The target was the NADP-dependent 3-hydroxy acid dehydrogenase YdfG from Fusobacteriaceae.

Target sequence: MKNALITGATSGIGASFARRLGKEKYNLYITGRRVEIIEKLACDLRKKYNIKVTVMLVDFTLPQEVDNFLKKIEMIPFDFLINNVGFGHKKKFFDDTYKKQNEMIEAHIISFCKITHLVSKNMIDNKRGNIINVSSLAGFSPTSFNHLYSATKSFIITFTESLHLELSSFGIRVQVLCPGFTRSDFHNSLDIKEKTFKNRGLIRWMDPDKVTTLSLKSLNKKGGLYIPGLSNKIIYIIVKILPKRLYYFLAKKIKI

Starting minibinder sequence: SKKDDIVDFALSTDLFKKFKEVIENEGDFEEFMKLFYEIFDELKKYVKDNGVGFDDRDVLTVLALPLLVAGGIISEKEFRELVKMV

All structures here were predicted, and each effect was computed from the modelled interface rather than measured.

The first step changed the binder from G to Q at position 72 and K to N at position 84, and predicted affinity increased. In a binder loop, G72 had only grazed target R200, whereas the longer Q72 rested against target G201. Position 84 made no lasting contact with either side chain. The added loop contact was a plausible cause, though the mutations were not tested separately. Both were kept.

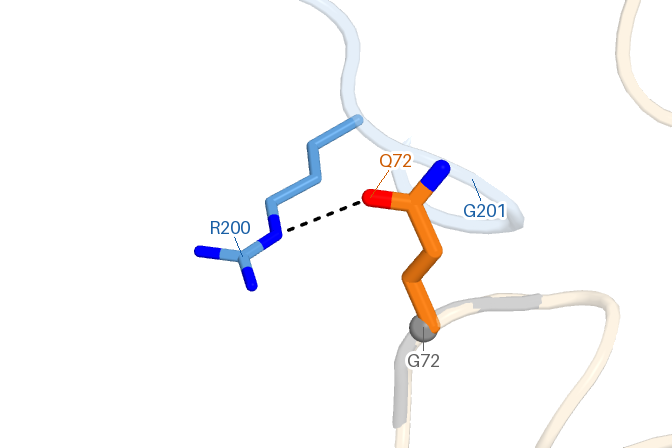
G to Q at binder position 72 beside target R200 and G201, with the old side chain gray, the new one orange and target residues blue. The close-ups each come from a single predicted structure, whose polar contacts are dashed; only those that persist from model to model count as bonds in the text.

Next came V to L at position 22, I to A at position 39 and E to D at position 78. Together they were predicted to improve binding. E78, in the binder's fifth helix, had scarcely reached target K253, but D78 lay against it and formed a salt bridge. The shorter acid may have placed its charge better. Position 22 still only brushed target L230, and position 39 stayed off the target. All three mutations were carried forward.

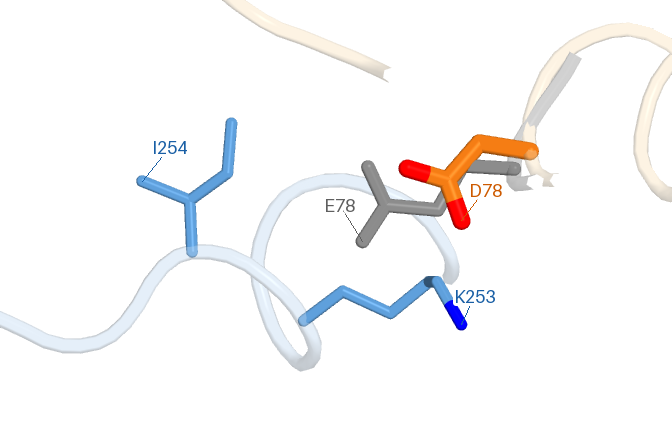
E to D at binder position 78, with target K253 and I254.

With F to V at position 29 and L to F at position 67, predicted affinity decreased sharply. From the binder's third helix, F29 had covered target L230, K233 and I237, while the smaller valine reached only K233. F67, like the leucine before it, touched the target only lightly. Lost hydrophobic coverage probably contributed, and the best design so far stayed unchanged.

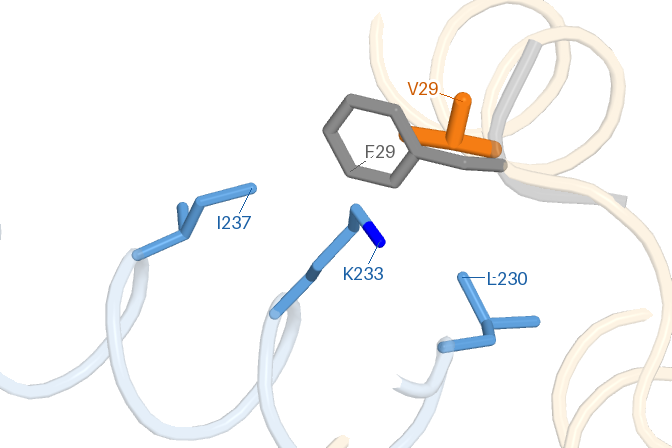
F to V at binder position 29, with target L230, K233 and I237.

The following step, I to P at position 23 and A to I at position 64, was predicted to impair binding severely. I23 had nestled against target G201, L202 and I234 and made a backbone hydrogen bond to R204. Proline, which tends to distort helices, contacted only target L230. In the binder's fourth helix, I64 kept target I238 but exchanged L242 for I241. Either mutation could have unsettled the fit, and neither was retained.

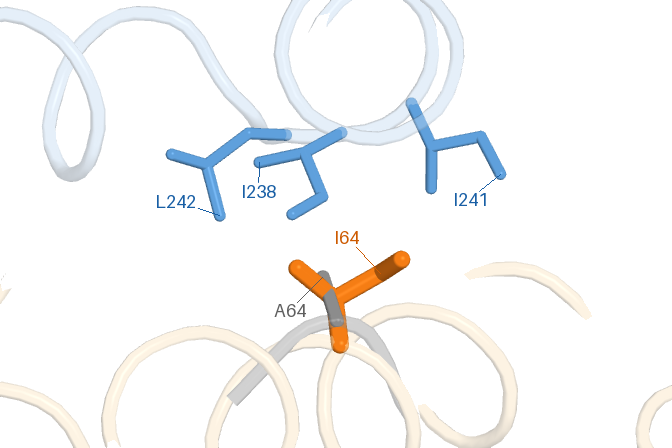
A to I at binder position 64, with target I238, I241 and L242.

Changing G to L at position 27 and F to M at position 32 caused a large decrease in predicted affinity. F32, in the third helix, had bridged target L230 and I234, but the flexible methionine held only I234. Loop position 27 skimmed target L230 before and after, although replacing glycine may have strained the turn. Binder I23 also lost its hydrogen bond to target R204. The pair was dropped.

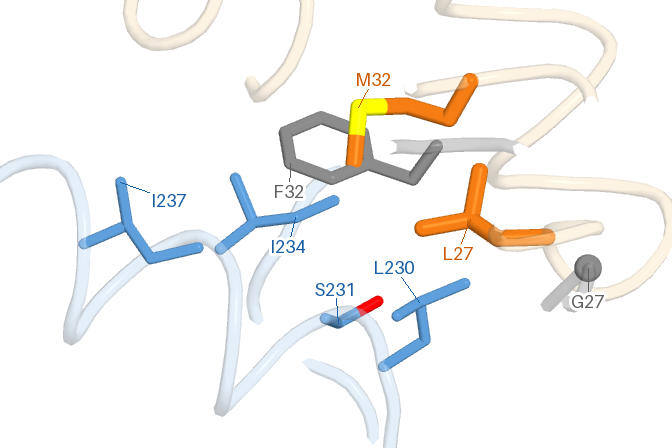
F to M at binder position 32 and G to L at position 27, with target L230, S231, I234 and I237.

F to D at position 32 and L to A at position 82 were together predicted to impair binding greatly. Aspartate, a poor chemical match for target L230 and I234, held none of the ring's contacts. In the fifth helix, L82 had leaned on target F249, while alanine only grazed L246, F249 and L250. Both positions gave up hydrophobic packing, so this step alone could not divide the blame. It was rejected.

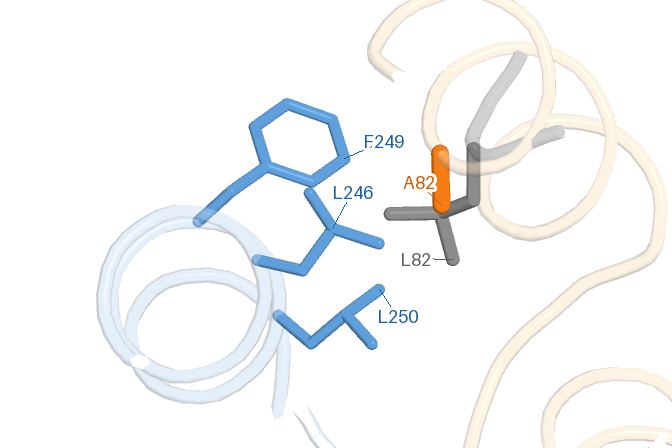
L to A at binder position 82, with target L246, F249 and L250.

Predicted affinity decreased steeply after G to A at position 27 and I to G at position 73. The binder's loop residue I73 had rested on target L202 and I203. Glycine left both and made only faint contact with target I254. Position 27 kept its light touch on target L230. Removing a hydrophobic anchor was a likely cost, though losing G27 may also have mattered. Neither mutation was kept.

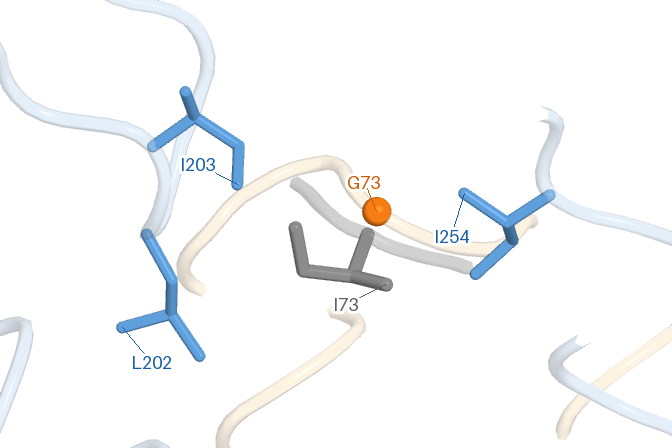
I to G at binder position 73, with target L202, I203 and I254.

Another step combined E to Y at position 26 with L to W at position 68, and was predicted to impair binding markedly. In its binder loop, Y26 replaced the salt bridge to target R204 with hydrogen bonds to N199 and R204. W68, in the fourth helix, kept target I238 and added L250 and I254. Elsewhere, however, binder F36 left target I237 and binder A64 left target L242. The bulky rings may have gained local contacts at the expense of the wider fit, and they were discarded.

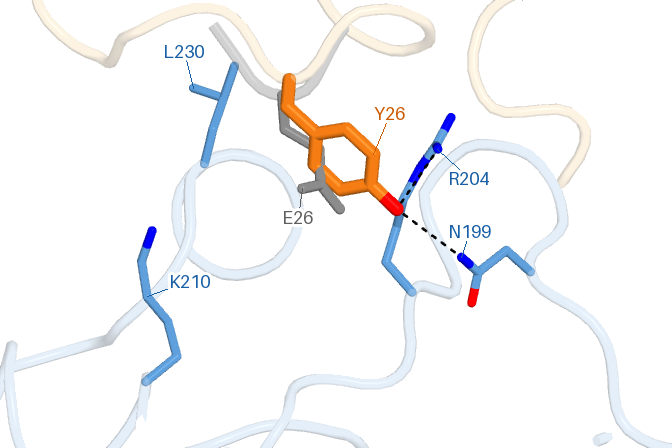
E to Y at binder position 26, with target N199, R204, K210 and L230.

After E to D at position 26 and M to R at position 85, predicted affinity was essentially unchanged. D26 lost the salt bridge to target R204 and merely brushed L230 and S231. Near the binder's C-terminus, R85 preserved methionine's backbone hydrogen bond to target R245 and its packing on F249, but not on L246. Unless the mutations offset each other, the salt bridge was dispensable. The best design so far remained in place.

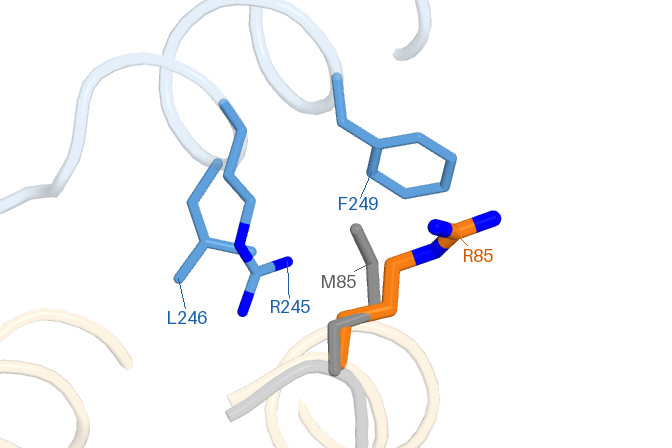
M to R at binder position 85, with target R245, L246 and F249.

A large decrease in predicted affinity followed D to S at position 28 and F to Y at position 32. Loop position 28 stayed in marginal contact with target L230. Y32 kept target L230 and I234 and added I237, but binder F36 lost I237 and binder R57 lost its hydrogen bond to the backbone of target I241. The hydroxyl may have been awkward on this nonpolar surface, though a cost from S28 could not be excluded. Both were set aside.

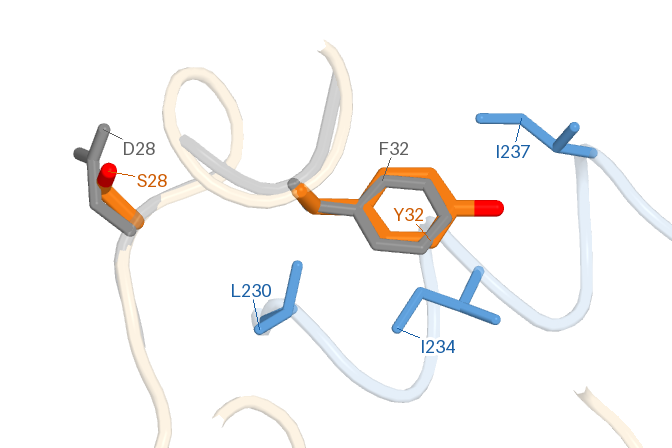
F to Y at binder position 32 and D to S at position 28, with target L230, I234 and I237.

The combination of F to H at position 32 and A to W at position 64 was predicted to impair binding heavily. The more polar histidine ring made no stable target contact. W64 spread over target I237, I238 and I241 but lost L242, while binder I23, F29 and F36 each lost packing. Tryptophan may have wedged the helices apart where alanine had allowed a close approach. The pair was not adopted.

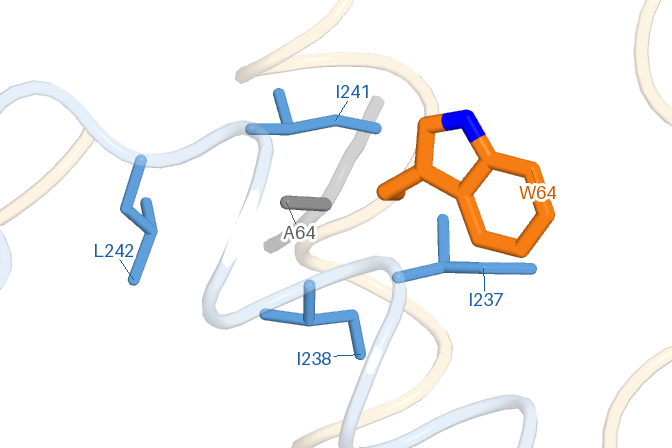
A to W at binder position 64, with target I237, I238, I241 and L242.

With E to R at position 26 and L to S at position 67, predicted affinity decreased greatly. R26 no longer engaged the target, and S67, like leucine, touched it only lightly. Because D26 had given up the same salt bridge with little effect, that loss alone seemed an insufficient explanation. Repulsion from target R204, or a polar serine weakening the binder's fourth helix, could have contributed. These mutations were also left behind.

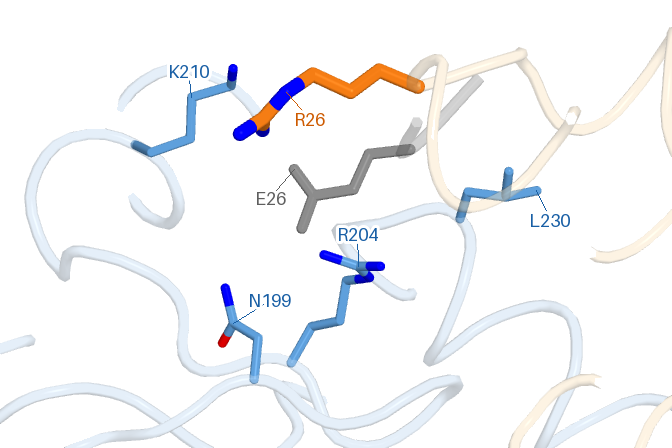
E to R at binder position 26, with target N199, R204, K210 and L230.

Changing L to A at position 22, D to N at position 28 and M to K at position 85 left predicted binding about the same. Positions 22 and 28 had only skimmed target L230, so there was little to lose. K85 retained the backbone hydrogen bond to target R245 and the packing on L246 and F249, presumably because lysine's long carbon chain could stand in for methionine. None of the three was kept.

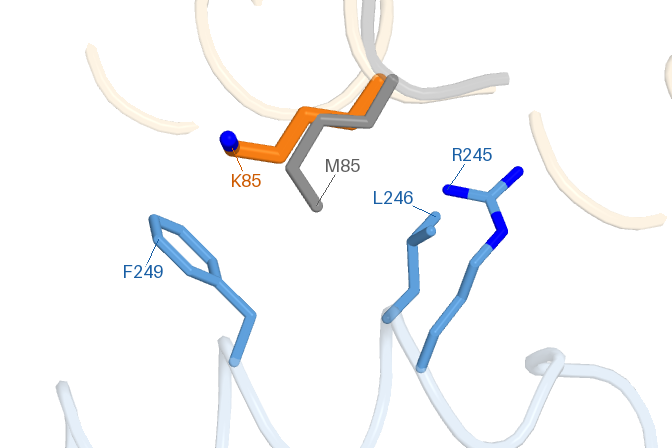
M to K at binder position 85, with target R245, L246 and F249.

The next step paired P to L at position 66 with L to A at position 82, and was predicted to improve binding. Position 66 had no lasting target contact either way, but removing proline may have regularized the fourth helix. A82 again only grazed target L246, F249 and L250. Nearby, binder L65 gained target L242 and binder I74 gained target L250, although binder I23 lost its hydrogen bond to target R204. Since A82 was tolerated here, D32 became the likelier cause of their earlier joint decrease. This became the best design so far.

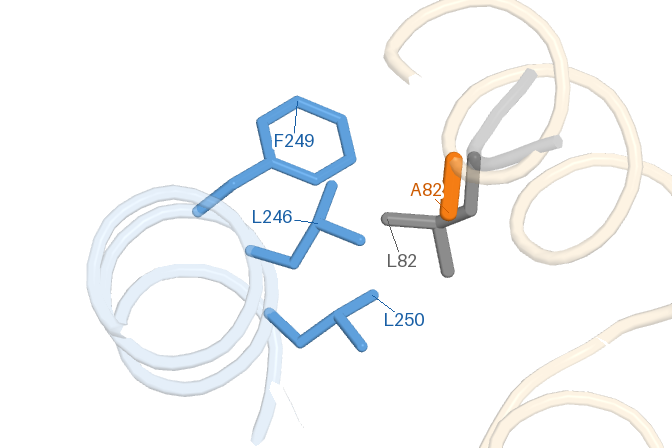
L to A at binder position 82, with target L246, F249 and L250.

R to K at position 57, together with A to L at position 82, had no appreciable effect on predicted affinity. K57, in the fourth helix, lost arginine's hydrogen bond to the backbone of target I241. L82 regained packing on target F249, while binder L60 and I74 lost contact with target I241 and L250, respectively. Gains and losses may have balanced, and the mutations were not kept.

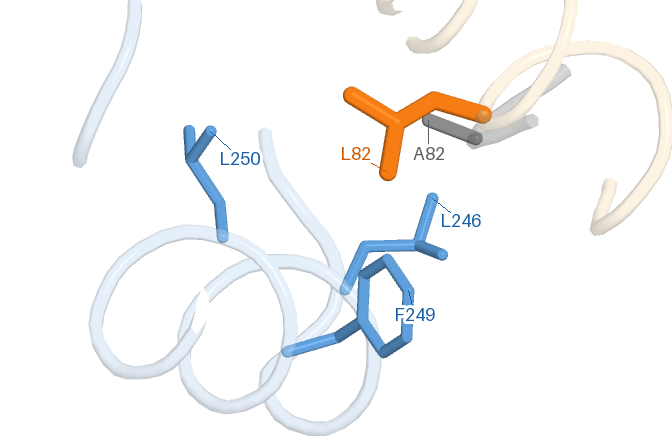
A to L at binder position 82, with target L246, F249 and L250.

The best design overall carried L22, A39, L66, Q72, D78, A82 and N84. Its predicted affinity was far higher than that of the starting design, and its interface was modelled with confidence.

Final minibinder sequence: SKKDDIVDFALSTDLFKKFKELIENEGDFEEFMKLFYEAFDELKKYVKDNGVGFDDRDVLTVLALLLLVAGQIISEKDFREAVNMV

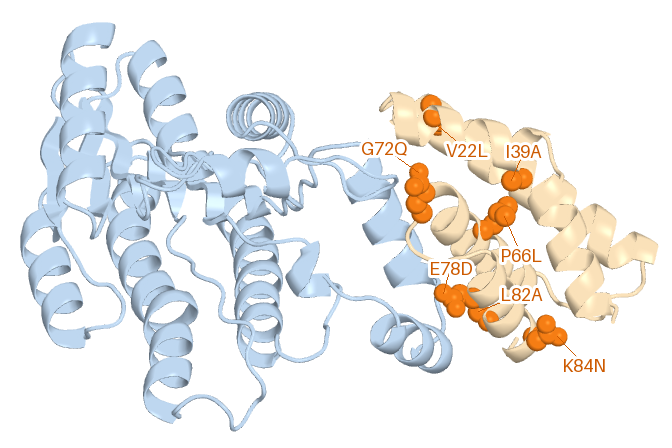
The whole final complex, with the target pale blue, the binder pale orange and side chains that differ from the start shown as orange spheres.

Because mutations always came in groups, the preferences at single positions remained inferences. The predictions favored a close hydrophobic fit along target L230, I234, I237, I238, I241 and L242, supplied by binder F29, F32 and F36 and by the aliphatic L60, A64, L65, L67 and L68. Every design that replaced F32, or enlarged A64 or L68, had much lower predicted affinity. At the target loop from R200 to R204, the favored design held branched hydrophobic side chains at binder positions 23 and 73, with a polar glutamine at 72.

Around that core, the predictions favored acidic side chains facing target lysine and arginine, with binder D78 and E81 at K253, and binder E24 and E26 at R204, though the E26 salt bridge appeared optional. Binder position 85 accepted several long side chains, and position 82 accepted alanine or leucine. The changes to avoid were those accompanying large predicted losses: shrinking or adding polarity to hydrophobic anchors, crowding the fourth helix with bulky residues, replacing G27, putting tyrosine or arginine at position 26, and placing proline at position 23.